A phenylalanine on a beta strand sits at the heart of this binding site on the U6 snRNA-associated Sm-like protein LSm3, with greasy side chains and several arginines nearby. The binder was a nanobody (VHH), numbered here sequentially along its chain rather than by an antibody scheme.

Target sequence: MADETEQVPAINVKEPLDLIRLSLDERIYVKMRNERELRGRLHAYDQHLNMVLGEAEETVTTVEIDEETYEEVYRTTKRNISMLFVRGDGVILVSPPSMRAPI

Starting nanobody: QLQLVESGGGLVQAGGSLRLSCTASGSTFAMGWFRQGPGKEREFVASIRWDSGSTYYADSVKGRFTISRDNAKNTLYLQMNSLKSEDTAVYYCAAVVGDGEVVEFSHWGKGTRVTVSS

Here is the predicted structure of the unmutated complex.
Amino acid sequence: MADETEQVPAINVKEPLDLIRLSLDERIYVKMRNERELRGRLHAYDQHLNMVLGEAEETVTTVEIDEETYEEVYRTTKRNISMLFVRGDGVILVSPPSMRAPI
Amino acid sequence: QLQLVESGGGLVQAGGSLRLSCTASGSTFAMGWFRQGPGKEREFVASIRWDSGSTYYADSVKGRFTISRDNAKNTLYLQMNSLKSEDTAVYYCAAVVGDGEVVEFSHWGKGTRVTVSS
């Protein structure tokens, strides 16, 4: 049984998971490898950063080379997904949306 | 094609218990329970990874609900204790079949209704 959820620890953020625990039921930002970004409500997570996100927006950016100009062309694809399971082994960064404040 | 069949819903008094079941017709990476109350959006309840058995719960049900599985029967369970009127909803079984880093709960059952009366 993991019983740490009901106790307010002393102000001692020793692990990245402490910040994620505070973000339960909040919208978060998740940077994945391969230029994939997610924004969604954090429903659940584990110690390996496997996560369940709801009301999610996935943004994937790809780079193609224009065959005529040899210039890089960036393409962004966005998808809205009702419920996602996120594998932790692909996660680079997790942050609350407030840390990325609307600009 | 993967099919999910829920059972176990019904009418129960507040403080009571119910156990939901969901049988899957094929392999899954993870399964979970979701619910939709009257006039509300569908919300996450609990999920379990099929290989590891790791469990995940919404805060609103922690300590009251237990998700579990029976690998031999390919069946997912939700034990719901200390039920409240707020738990009244249609409960859906859902499954993740893909093995990518970001995968959708893409397969859904038809739902089973749970009504909690005062």

All structures were predicted, and every outcome reflects a computed assessment of the interface, not a measurement.

That phenylalanine is the target's F85, and at the start the nanobody's F29, R49, Y56 and V103 rested against it. Alongside, binder residues E101, V103 and F105 made backbone hydrogen bonds to the target's R87, F85 and M83, much as neighbouring strands do in a sheet.

## Candidate 1: E101R

E101R scored far below the starting design. The glutamate had formed a salt bridge with the target's R33, and with arginine the nanobody could not be placed reliably. Setting one positive charge against another probably outweighed any attraction to the target's nearby D89.

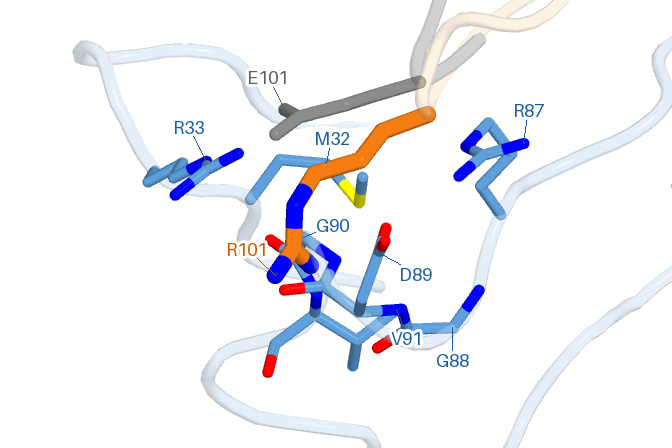
E101R overlaid on the earlier pose, with the old side chain gray, the new one orange, and target residues including R33, R87 and D89 blue. Here and below, any dashes link polar atoms that lie close in one sampled model; the text follows the consensus of the predictions, so the two can differ.

## Candidate 2: F29V+E101K

F29V+E101K also ranked far worse than the start, leaving the binding mode uncertain. Lysine could not keep the salt bridge to the target's R33, and valine removed a ring that had touched its F85. Either loss could have been responsible.

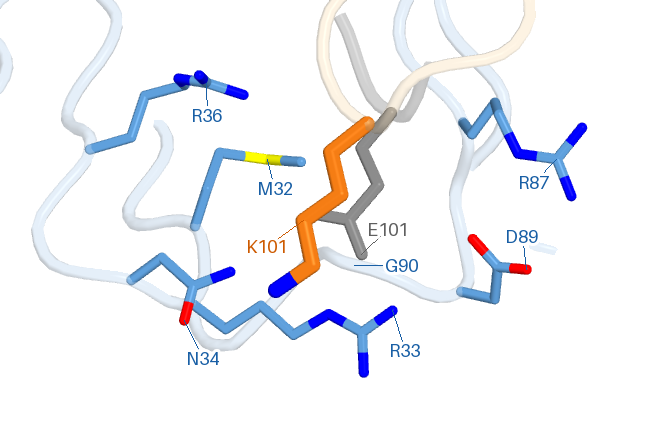
E101K superimposed on the earlier pose, near target residues R33, R36 and D89.

## Candidate 3: F29W+F105G

The calculation strongly disfavored F29W+F105G and settled on no convincing complex. The binder's F105 had lain against the target's M83 and L84. Glycine would forfeit that packing and loosen the backbone, while tryptophan may have crowded the target's F85.

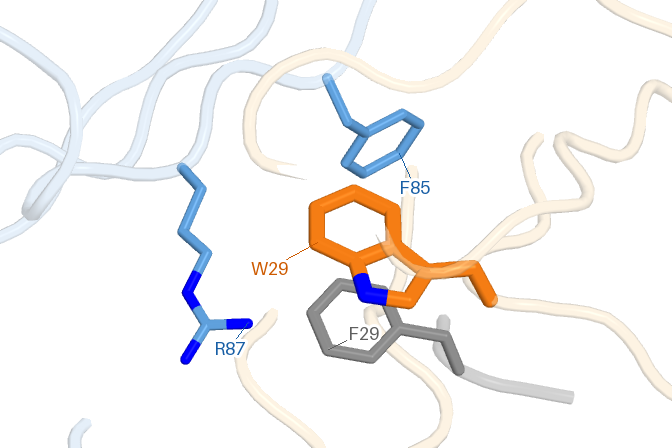
F29W beside the target's F85 and R87.

## Candidate 4: V96F+V102D

V96F+V102D badly underperformed the start in silico. The binder's V102 had nestled among the target's M32, R36, L38 and L84, whereas V96 only grazed target F85. No dependable pose emerged, perhaps because burying a charge in that largely greasy pocket is costly, though the added ring may also have interfered.

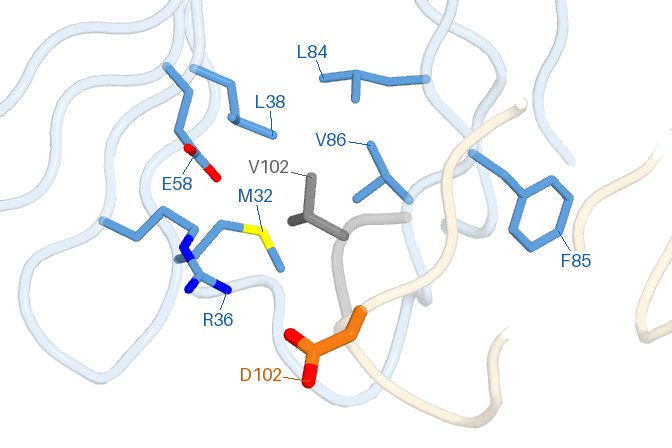
V102D laid onto the earlier pose, among target residues M32, R36, L38 and L84.

## Candidate 5: D51S+V103P

D51S+V103P fell far below the start, with no clear docking position. The binder's D51 had made no lasting contact, but V103 had hydrogen-bonded to the backbone of the target's F85. Proline lacks an amide hydrogen and fits strands poorly, making it the likelier culprit.

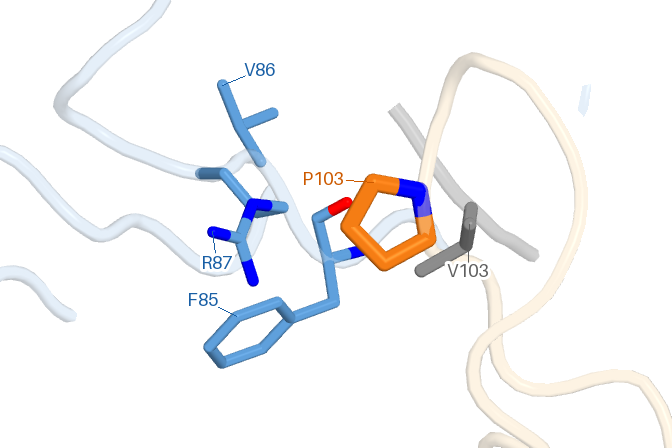
V103P on the earlier pose, alongside target residues F85, V86 and R87.

## Candidate 6: F29L+G100A

F29L+G100A ranked far worse than the starting nanobody, and its placement was doubtful. Leucine kept position 29 hydrophobic but gave up the aromatic contact with the target's F85. The binder's G100 had only brushed target R87, although the loop may have needed glycine's flexibility.

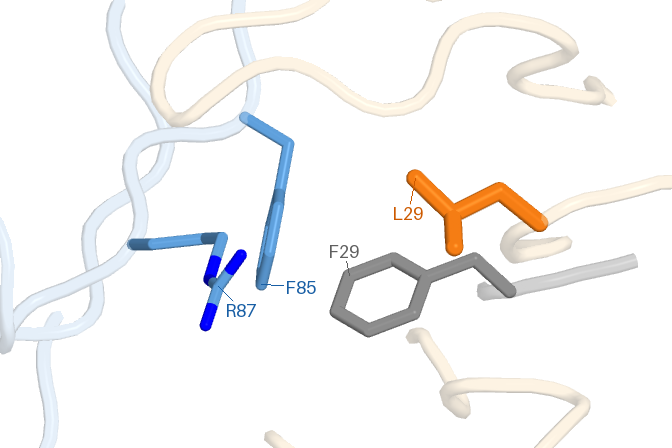
F29L with target residues F85 and R87.

## Candidate 7: V103L

V103L scored far above the start and became the best design so far. Leucine kept the backbone hydrogen bond to the target's F85 but lost valine's packing against it, while the binder's F29 gained a contact with target R87. The benefit may have come from the surroundings settling differently, since the local contacts alone did not explain it. Subsequent candidates all carried V103L.

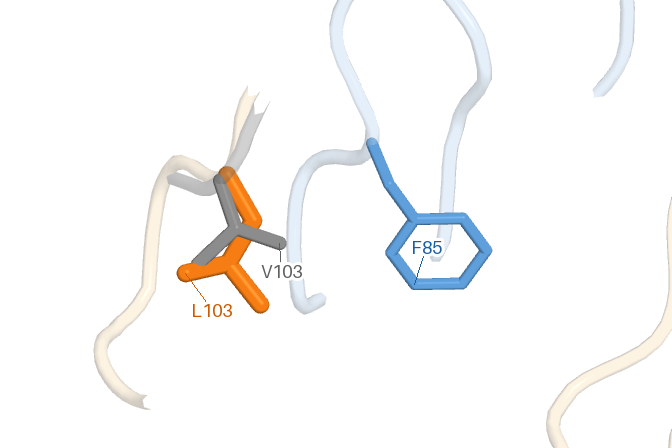
V103L next to the target's F85.

## Candidate 8: E101D

E101D ranked about level with the V103L design, which stayed in place. Aspartate preserved both the salt bridge to the target's R33 and the backbone bond to its R87, trading a contact with target G90 for one with M32. Apparently either acid could do this job.

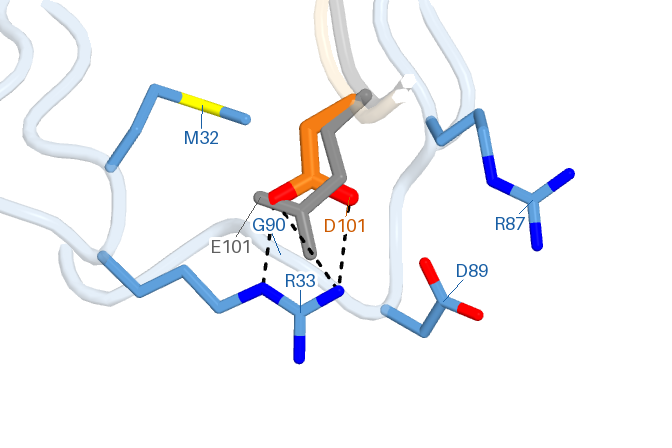
E101D amid target residues M32, R33, R87 and G90.

## Candidate 9: Y56F+F105L

Y56F+F105L was heavily disfavored against the best design so far and gave no trustworthy pose. The binder's Y56 had hydrogen-bonded to the target's D46, presumably through the hydroxyl that phenylalanine lacks. Leucine at 105 also offered less surface to the target's M83, L84 and F85, so the blame could not be assigned.

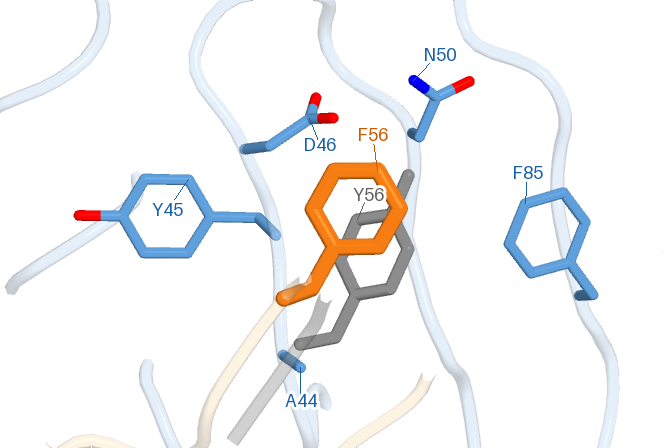
Y56F near target residues Y45, D46, N50 and F85.

## Candidate 10: G100Y+F105M

G100Y+F105M scored far below the V103L design, and the prediction could not settle the complex. Tyrosine added bulk where glycine had skimmed the target's R87, while flexible methionine replaced the flat ring lying on its M83, L84 and F85. Either could have disturbed the backbone pairing.

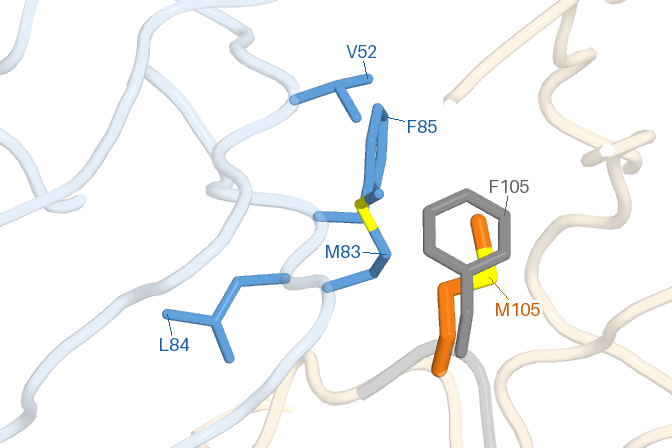
F105M facing target residues V52, M83, L84 and F85.

## Candidate 11: E104L

E104L underperformed the best design so far in silico. Leucine leaned on the target's I81 as glutamate had, and the binder's R49 even gained a hydrogen bond to target N50, so the contacts did not explain the drop. Possibly a negative charge was useful near the target's R79.

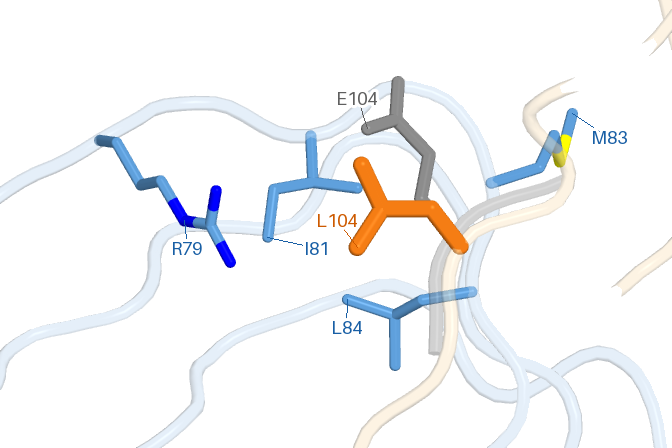
E104L beside the target's R79 and I81.

## Candidate 12: V96Y+E101R

With V96Y+E101R, the nanobody ranked far worse than the V103L design and had no reliable placement. Arginine again removed the acidic partner of the target's R33, a change that had been very costly alone. That obscured any effect of tyrosine at 96, on the fringe of target F85.

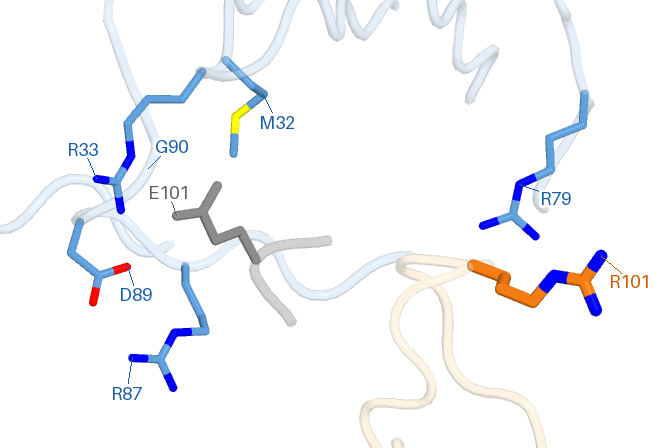
E101R overlaid on the earlier pose, with target residues including R33, R87 and D89.

## Candidate 13: Y56K

Y56K was strongly disfavored by the calculation, which found no credible binding mode. Tyrosine had rested against the target's Y45, D46, N50 and F85 and hydrogen-bonded to D46. Lysine might in principle pair with that aspartate, but it seemed a poor substitute for a broad ring with a polar tip.

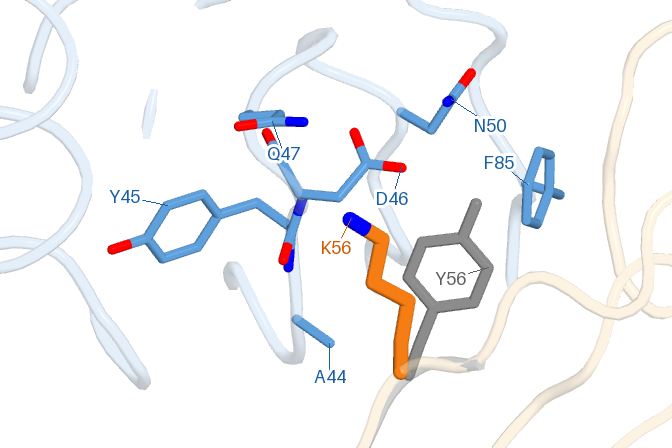
Y56K placed on the earlier pose, near target residues Y45, D46, N50 and F85.

## Candidate 14: F29Y+E104K

F29Y+E104K scored far below the best design so far. Tyrosine at 29 still touched the target's F85 but no longer its R87, and lysine at 104 kept the contact with target I81. A positive charge near the target's R79 may have hurt, consistent with E104L, but neither mutation was tested alone.

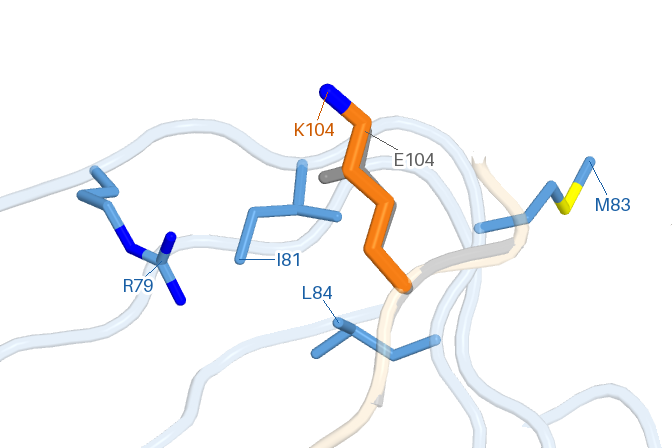
E104K with target residues R79, I81, M83 and L84.

## Candidate 15: F29R+F105S

F29R+F105S underperformed the V103L design by a wide margin in silico, without a well-defined pose. Both lost rings had touched the target's F85. Arginine probably also brought a like charge toward its R87, while serine was likely too small and polar to cover its M83 and L84.

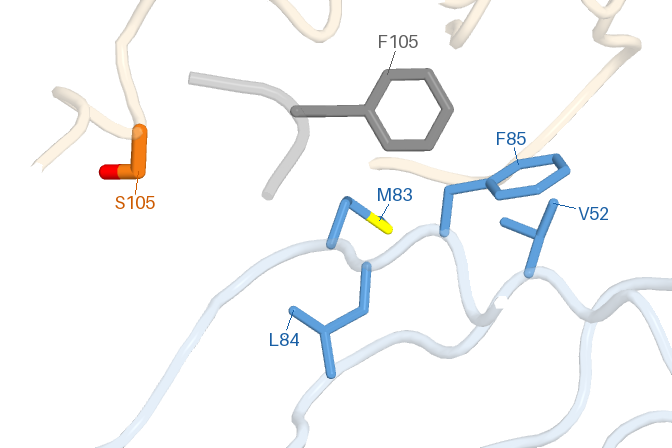
F105S superimposed on the earlier pose, by target residues M83, L84 and F85.

## Candidate 16: R49Y+V102Y

R49Y+V102Y ranked far worse than the best design so far, and its docking was uncertain. Replacing the binder's R49 removed a positive charge close to the target's R87, which could have helped. However, tyrosine at 102 may have been too large for valine's pocket by the target's L38 and L84.

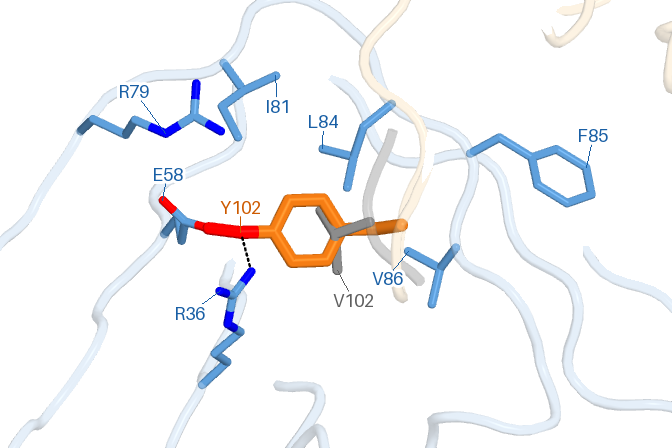
V102Y among target residues R36, E58, R79 and L84.

## Candidate 17: R49H+V102N

The calculation put R49H+V102N far below the V103L design and could not position it with confidence. Asparagine is close to valine in size but polar, a plausible mismatch for the target's M32, L38 and L84. Histidine's own effect at 49 remained unknown.

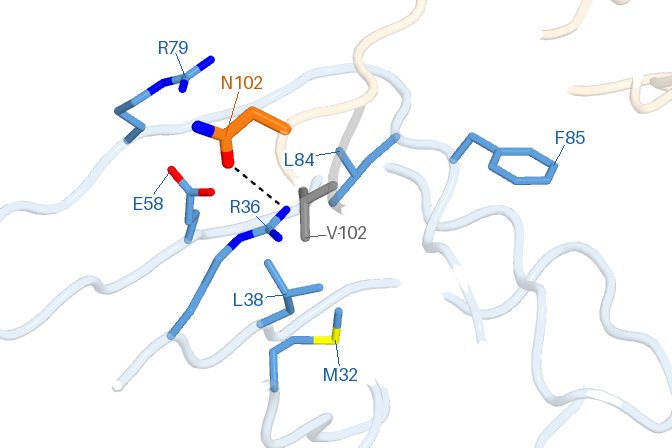
V102N surrounded by target residues M32, R36, L38 and L84.

## Candidate 18: R49S+F105G

R49S+F105G was sharply disfavored relative to the best design so far, again with no dependable complex. Any relief from repulsion by the target's R87 may have been swamped by stripping away the ring that had covered its M83, L84 and F85.

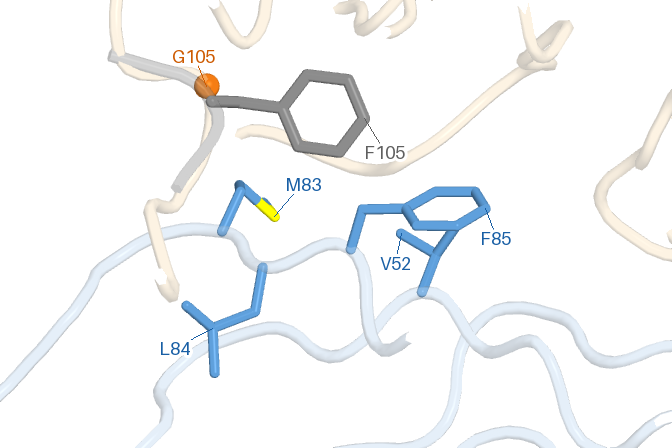
F105G laid onto the earlier pose, opposite target residues V52, M83, L84 and F85.

## Candidate 19: R49F+E101D

R49F+E101D far outperformed the V103L design in silico, and both mutations were kept. Where arginine had sat near the target's like-charged R87, phenylalanine settled against its Y45, N50, M51, V52 and F85. Aspartate at 101 retained the salt bridge to target R33 and the backbone bond to R87, and was not close to the target's acidic D89 as glutamate had been.

The pose shifted too. The binder's F29 reached target N50 and V86, and its A30 met target F85, while its F34 left target M83 and its F44 left target H43 and A44. Since E101D alone had made little difference, R49F probably drove the gain, though the two may have cooperated.

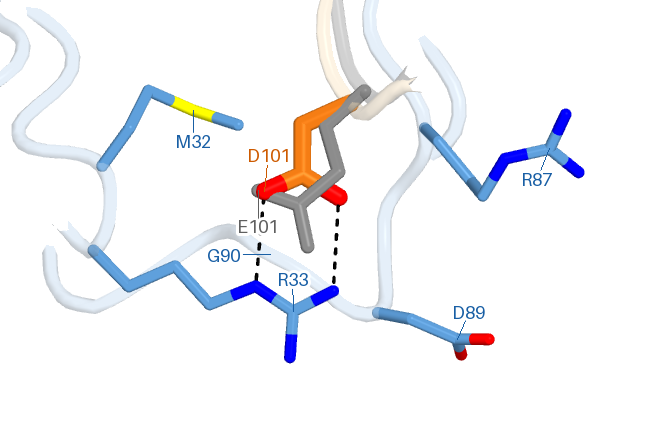
E101D with the target's M32, R33, R87, D89 and G90.

## What LSm3 wants from a binder

The best design overall was R49F+E101D+V103L, which ranked far better than the start and had a confidently predicted interface.

Final sequence: QLQLVESGGGLVQAGGSLRLSCTASGSTFAMGWFRQGPGKEREFVASIFWDSGSTYYADSVKGRFTISRDNAKNTLYLQMNSLKSEDTAVYYCAAVVGDGDVLEFSHWGKGTRVTVSS

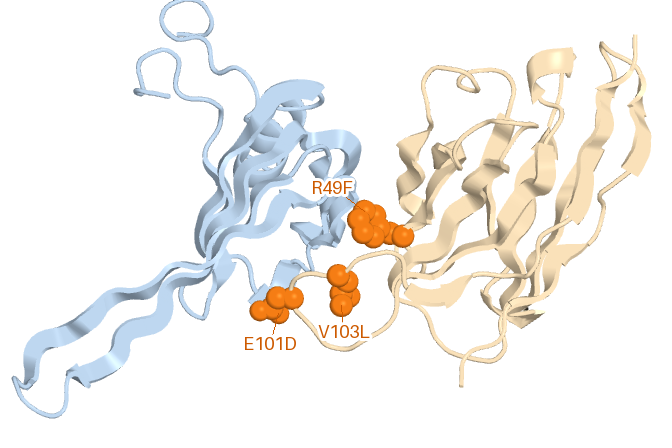
The final complex, with the target pale blue, the binder pale orange and the side chains of R49F, E101D and V103L as orange spheres.

The predictions favored a binder loop that pairs its backbone with the target's F85 and R87. Along that loop, they preferred an acid at 101 for the target's R33, a compact hydrophobic residue at 102 for its L38 and L84, and leucine over valine at 103. Glutamate at 104 ended up in a salt bridge with the target's R79, and phenylalanine at 105 covered its M83 and F85.

They also favored aromatic rings around that loop: phenylalanines at binder positions 29 and 49 against the target's F85, and tyrosine at 56, which in the final pose hydrogen-bonded to the target's H43.

The clearest things to avoid were a positive charge at 101, lysine at 56 and loss of the acid at 104. Designs with proline at 103, a polar or bulky residue at 102, or a replacement for F29 or F105 also ranked poorly, but those mutations came only in pairs, so their individual costs remain inferences.